# Designing a minibinder for a Neocallimastigaceae thioredoxin domain-containing protein

Target sequence, possibly a single domain of the protein: MKTVQLYDIPKFDQIIEEQVATGNPVFTVFLSDIDPETSQYWCPDCVQADPYIRKAVGSIDNAILVECFVGPKSGYKNVPTHPYRVHPKVQLKAIPTIMLWNKDGLVKSLIIETIEQCEMLDEFVKSIN

Starting binder, 63 residues: QQEREPTPKELARDERSARFAFENFGDEYKDRLYNYYVRKAGSPKYRAVFDRVYAEYLAKAAQ

Here is the predicted structure of the unmutated complex.
């Protein structure tokens, strides 16, 4: 599994285009930033989901995981104009969320806020359609 | 200090996720979970979750 960390949100479209051009499966996961005071994701759901994401995507040969960080809590929570929330394809509703991409765009998405949703990750990553 | 105490549901969720992490990644997640549950939260209830789950993992690994 190749991991790409994307902090610079304006580069999102460019990075996705570059990764899908490799022909490998491309997953994006939208995550909170690390809070510098606690050295942890500021969103507890992201902490919970992290091992489930790594296991599921790591089981897919040549998968590319793009970790899309939404920025600090103050710039995301209750901010409806956040770039990922208003992005025409992403239209982010919750974090963490995982999405599958190909060269035609967004294929499917899965919100993984709960452990029950995290347990759906194995099926999600294996179904490329 | 007026940190909000974790609910039983939050503790159970953390326990389930931590157990999953140890079962699939072993010691790789030890320091990450320790830093999250012990240092971030500040509550002894989070530390108790970590200590119990990690002890379970070590016991299974010794079999």
């Amino acid at each position: 599994m190749k991991t790409v960390q994307l902090y610079d949100i304006p580069k999102f479209d460019q990075i996705i285009e570059e990764q899908v051009a490799t022909g490998n499966p491309v997953f994006t996961v939208f995550l909170s930033d690390i809070d510098p005071e606690t050295s942890q994701y500021w969103c507890p759901d992201c902490v919970q989901a992290d091992p489930y994401i790594r296991k599921a995507v790591g089981s897919i040969d040549n998968a590319i995981l793009v970790e899309c960080f939404v920025g600090p809590k103050s710039g995301y929570k209750n901010v409806p104009t956040h770039p990922y929330r208003v992005h025409p394809k992403v239209q982010l509703k919750a974090i963490p969320t995982i999405m599958l991409w190909n060269k035609d765009g967004l294929v499917k998405s899965l919100i993984i806020e709960t452990i029950e949703q995290c347990e759906m990750l194995d099926e999600f990553v294996k179904s490329i359609n | 200090q007026q940190e909000r105490e974790p609910t039983p549901k939050e503790l159970a969720r953390d326990e389930r996720s931590a157990r999953f992490a140890f079962e699939n990644f072993g010691d790789e997640y030890k320091d990450r979970l320790y830093n999250y549950y012990v240092r971030k939260a500040g509550s002894p209830k989070y530390r108790a979750v970590f200590d119990r789950v990690y002890a379970e993992y070590l016991a299974k690994a010794a079999q």

The site centres on a helical stretch of the target from P44 to K55, where nonpolar V47 and P51 lie among acidic D45 and D50, polar Q48, and basic R54 and K55. Target I115, E116 and E119 form another helical patch, and a loop supplies T38 and Q40. The binder meets this surface with two helices.

None of these binders has been made or tested, so all structures and binding effects are predictions. Each mutant is built from the best design so far and compared with it.

## R16K

What happens with lysine at binder position 16, in helix 1?

Prediction: Affinity is about the same, and R16 stays. Arginine rests against target I115 and forms salt bridges with E116 and E119. Lysine keeps the I115 and E119 contacts, suggesting that the bridge to E116 is dispensable.

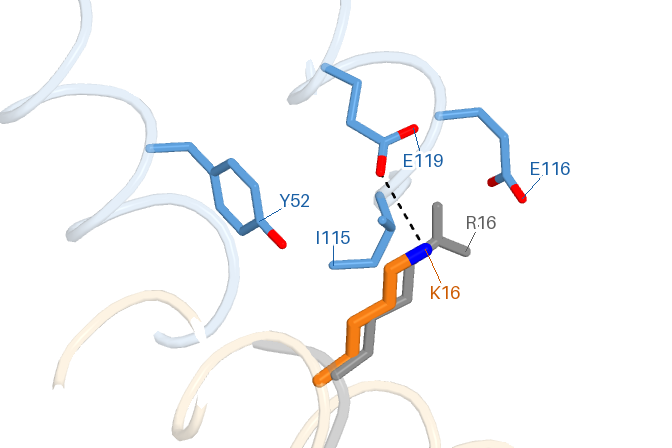
R16K near target Y52, I115, E116 and E119, with the old side chain gray, the new one orange and target residues blue. These views use one predicted model apiece and draw its polar contacts as dashes; some don't hold up in repeat predictions, and the text doesn't count them.

## E28F

How does phenylalanine compare with glutamate at position 28, in helix 2?

Prediction: The mutant underperforms in silico and is dropped. The ring lies against target R54 but cannot reproduce glutamate's salt bridge, which probably suits that positive side chain better. Binder R13 also loses its bridge to target D45, and binder Y36 its contact with target Q40.

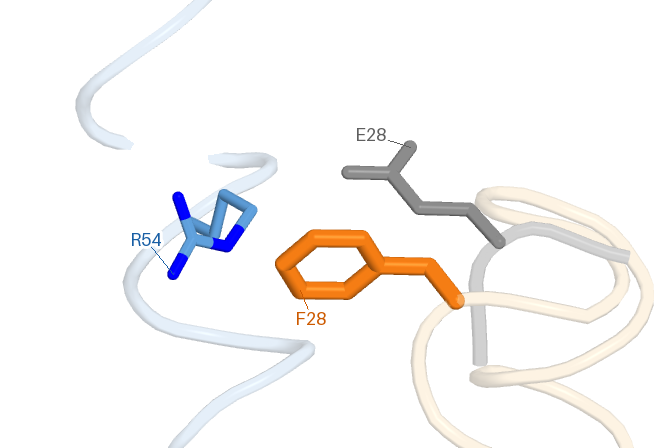
E28F beside target R54.

## N24K

What does lysine do at position 24, in helix 1?

Prediction: Affinity is far lower, so N24 stays. Asparagine sits against target K55, whereas the mutant cannot be placed reliably on the target. A longer, positive side chain beside K55 may bring both crowding and repulsion.

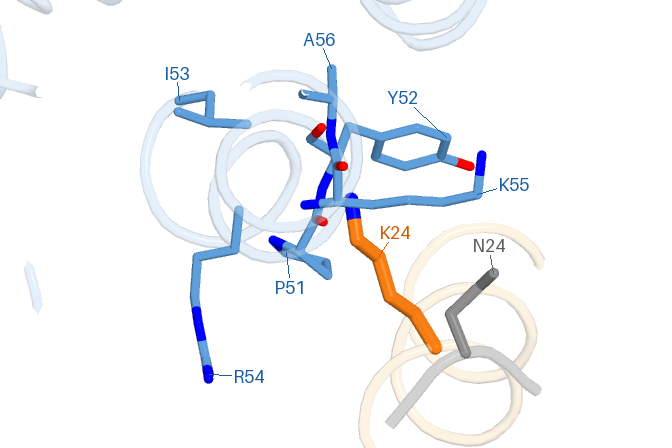
N24K overlaid on the earlier design's pose, near target P51, R54 and K55.

## R16Q, F25Y, Y29F and N35Q

How do these replacements, spread over both helices, fare together?

Prediction: They are expected to diminish binding sharply and are discarded. No dependable binding pose emerges. R16Q removes the charge that pairs with target E116 and E119. F25Y adds a hydroxyl to a ring lying against target P51, R54 and K55, while Y29F removes the hydroxyl available for hydrogen bonds to target D50 and R54. Binder N35 has no consistent contact beforehand. Their separate effects are unknown.

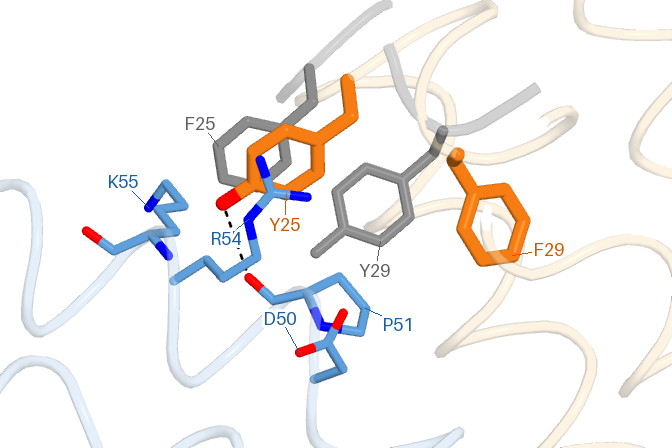
F25Y and Y29F near target D50, P51, R54 and K55.

## N24M

What about methionine at position 24?

Prediction: This mutant underperforms in silico and is set aside. Methionine touches target K55, as asparagine does, and binder N35 gains a contact with target S39. These contacts do not explain the decline, though a compact, polar side chain may fit better here.

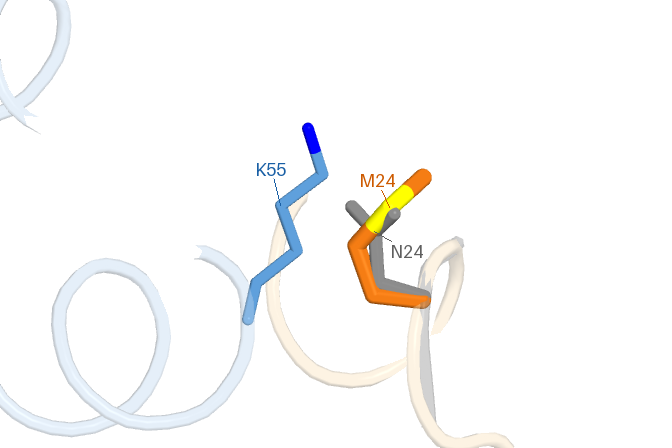
N24M beside target K55.

## S17G

What follows from removing the side chain at position 17, in helix 1?

Prediction: The mutant performs about equally in silico, and S17 stays. Serine rests on target Q48 and hydrogen bonds to its backbone, while glycine only grazes target Y52 and I115. Binder Y29 and R32 also ease away from target R54. Serine's hydrogen bond appears optional, unless reduced repulsion between R32 and R54 offsets its loss.

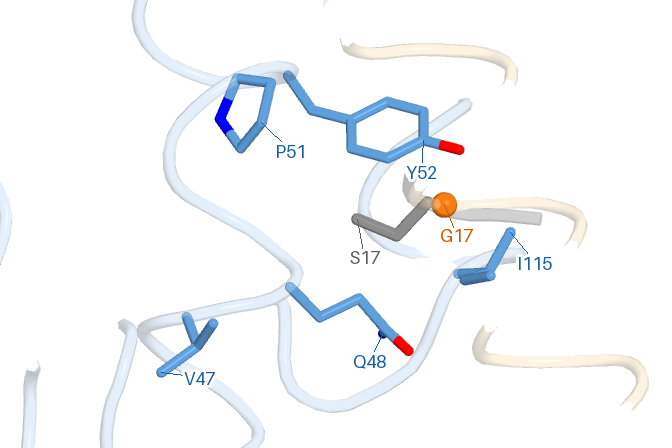
S17G near target Q48, Y52 and I115.

## S17F, A21Y, E28R and A41L

What is the combined effect of these larger side chains?

Prediction: Affinity falls steeply, and none is kept. The model finds no convincing placement for the binder. In helix 1, small S17 and A21 sit against target Q48 and P51, where rings may not fit. E28R turns the partner of target R54 into a like charge, while binder A41 has no regular contact to lose. Crowding and repulsion are both plausible, but neither is isolated.

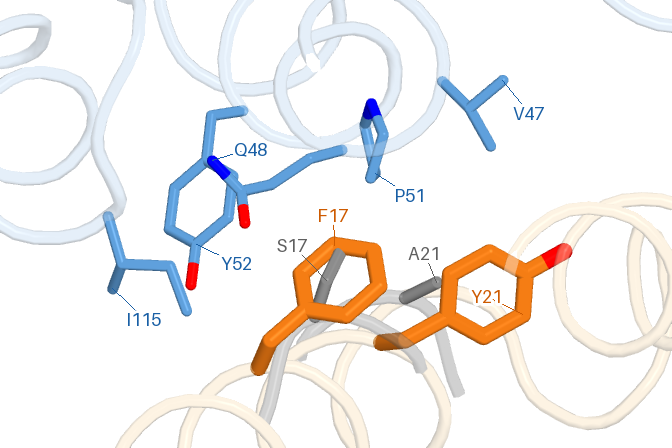
S17F and A21Y near target V47, Q48, P51 and Y52.

## N24Y

How does tyrosine fare at position 24?

Prediction: N24Y is computed to diminish binding and is not adopted. The ring takes over asparagine's contact with target K55, but binder E28 loses its salt bridge to target R54. Lysine, methionine and tyrosine are all larger than asparagine, so limited room could explain all three results.

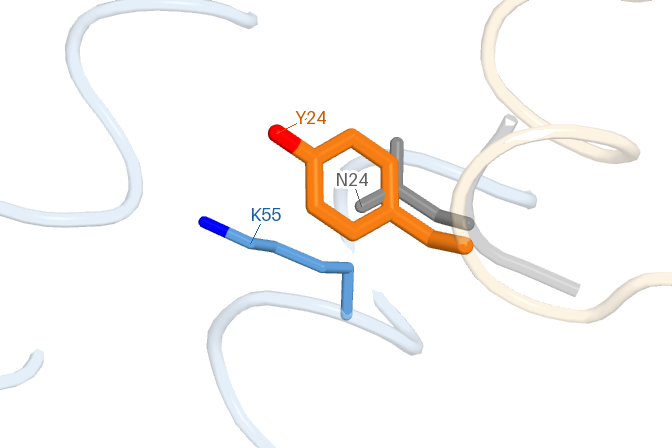
N24Y beside target K55.

## D14S, L33F, R39K and A41L

What do these replacements, one in helix 1 and the rest in helix 2, do together?

Prediction: The mutant outperforms in silico and becomes the best design so far, carrying all four forward. Binder L33 has no lasting target contact, but F33 reaches target V47 and P51. Binder Y37 also settles against V47, and binder R32 no longer sits near the like charge of target R54. Positions 14, 39 and 41 make no consistent contact before or after. Better coverage of the nonpolar patch is a reasonable explanation, although no single replacement can take the credit.

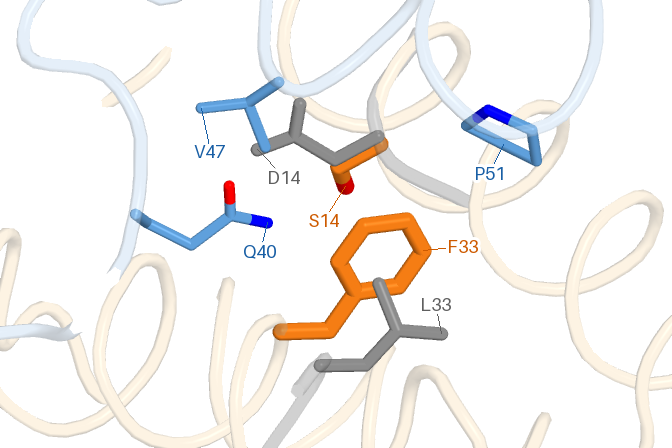
L33F and D14S, with target Q40, V47 and P51.

## F25W

What changes with tryptophan at position 25, in helix 1?

Prediction: Affinity is lower, and F25 is retained. Tryptophan keeps phenylalanine's contacts with target P51, R54 and K55 and adds a hydrogen bond to the P51 backbone. However, binder R13 loses its bridge to target D45, and binder S17 no longer rests on target Q48. The larger ring may shift helix 1, costing more than the new bond provides.

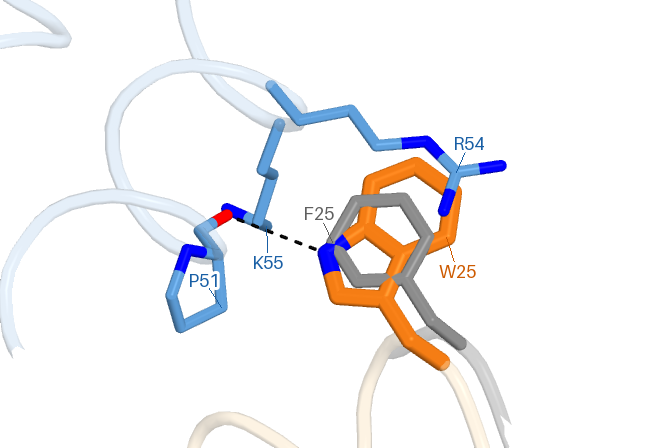
F25W among target P51, R54 and K55.

## P8A, S14D, F33L and L41I

What results when positions 14 and 33 revert while 8 and 41 also change?

Prediction: The mutant underperforms badly in silico and is discarded. Binder F33 covers target V47 and P51, whereas L33 merely brushes target Q40, and binder Y37 loses V47 too. Binder D14 makes faint contact with target Q48, and positions 8 and 41 stay off the interface. This fits a role for aromatic coverage of V47, though the other replacements may contribute.

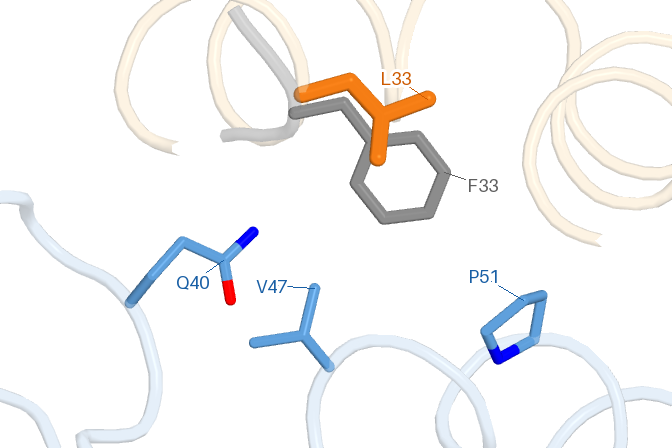
F33L near target Q40, V47 and P51.

## N24Y, E28W, N35Q and Y36N

How does this rearrangement of aromatic and polar residues perform?

Prediction: Affinity is much lower, and the set is dropped. Its binding pose is unresolved. Y36N removes a ring lying against target Q40, P44 and V47, and E28W removes the charge facing target R54. N35Q alters a marginal contact with target T38. N24Y, beside target K55, is unfavorable alone in an earlier design, but its share here is unknown.

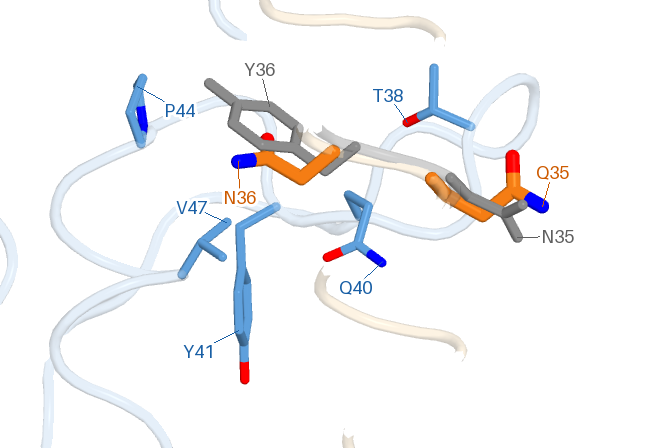
Y36N and N35Q near target T38, Q40, P44 and V47.

## A18M

What does methionine do at position 18, in helix 1?

Prediction: A18M is expected to boost binding and joins the best design so far. Neither alanine nor methionine contacts the target consistently, and binder F33 loses its contact with target P51. The contacts therefore do not explain the gain. Methionine might improve packing within the binder, but that is conjecture.

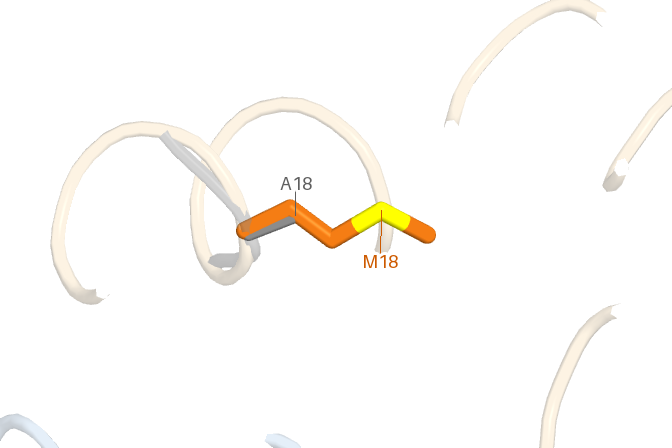
A18M, with no target residue close enough to be drawn.

## R16E

What happens when the charge at position 16 is reversed?

Prediction: Affinity is essentially unchanged, and R16 stays. Glutamate still rests against target I115, but gives up the bridges to target E116 and E119 and puts a like charge near E119. Together with R16K, this suggests that charge pairing matters little here, perhaps because water screens it.

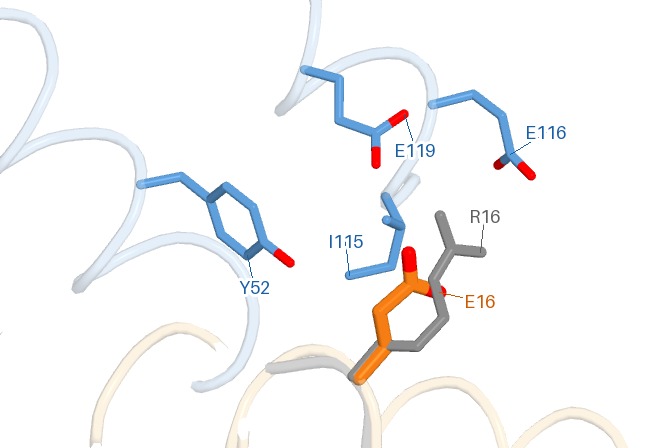
R16E near target Y52, I115, E116 and E119.

## F25D, R32L, Y36I and Y37T

What is the effect of exchanging three rings and an arginine for smaller side chains?

Prediction: The combination is computed to diminish binding greatly and is not kept. No trustworthy pose is found. Beforehand, binder F25 covers target P51, R54 and K55, binder R32 and Y36 touch target Q40, and binder Y36 and Y37 meet target V47. Losing so much aromatic surface probably undermines the fit, though individual costs cannot be assigned.

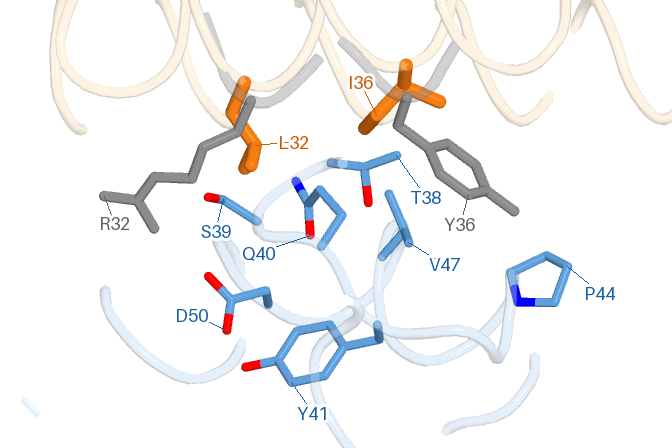
Y36I and R32L overlaid on the earlier design's pose, near target Q40, P44, V47 and D50.

## Y29H

How does histidine compare with tyrosine at position 29, in helix 2?

Prediction: Affinity drops sharply, so Y29 remains. Tyrosine hydrogen bonds to target D50 and lies against D50 and P51. Histidine only skims target D50 and R54, and binder E28 loses its bridge to R54. The shorter side chain seems unable to supply tyrosine's reach and ring surface.

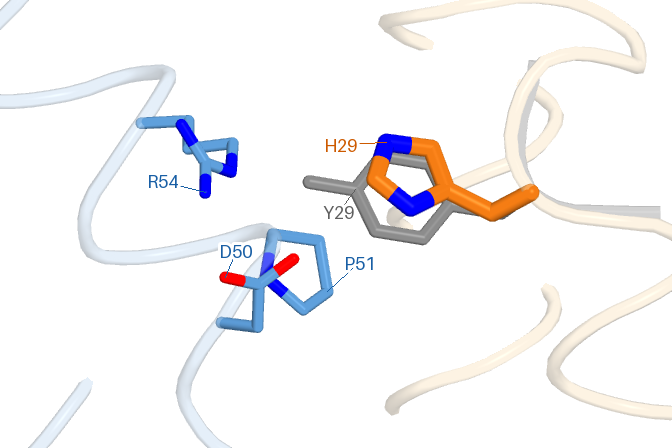
Y29H near target D50, P51 and R54.

## R13L

What does leucine do at position 13, in helix 1?

Prediction: The mutant underperforms by a wide margin in silico, and R13 is kept. Arginine forms a salt bridge with target D45 and a hydrogen bond with target Q48. Leucine can make neither and leans on target I115 instead, apparently a poor substitute for those polar interactions.

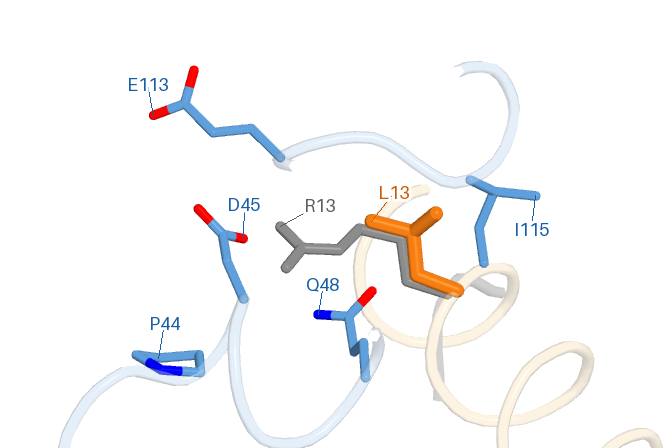
R13L near target D45, Q48 and I115.

## The final design

The best design overall carries D14S, A18M, L33F, R39K and A41L. Its predicted affinity is far higher than that of the starting binder, and its interface is modelled with confidence.

Final sequence: QQEREPTPKELARSERSMRFAFENFGDEYKDRFYNYYVKKLGSPKYRAVFDRVYAEYLAKAAQ

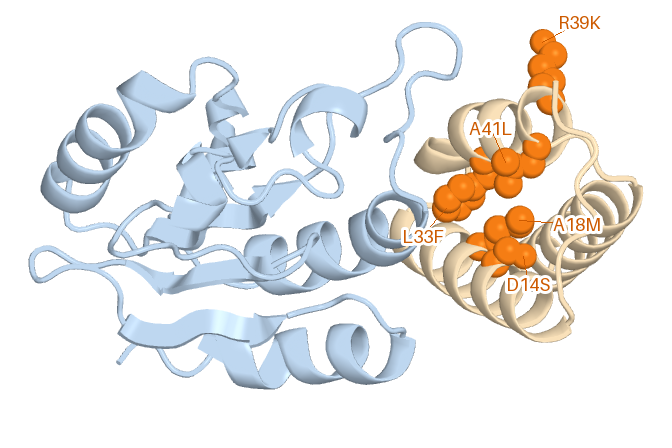
The final complex, with the target pale blue, the binder pale orange and side chains that differ from the start shown as orange spheres.

## What this target wants from a binder

The predictions favor aromatic coverage of the target's nonpolar centre. Binder F20 and F25 meet target P51 and K55, while binder F33, Y36 and Y37 gather on target V47. The evidence for that last cluster comes from combined replacements, and F20 is never varied.

Around this centre, they favor specific polar partners: arginine at binder position 13 for target D45 and Q48, tyrosine at 29 for target D50, and glutamate at 28 for target R54. Binder position 16 tolerates either charge, and 17 accepts serine or glycine. Methionine at 18 is favored despite lying off the interface.

The predictions argue against enlarging binder N24 or F25, shortening Y29, and trading R13 or E28 for a nonpolar residue. Rings at binder positions 17 and 21 also deserve caution, although they are tried only in combination.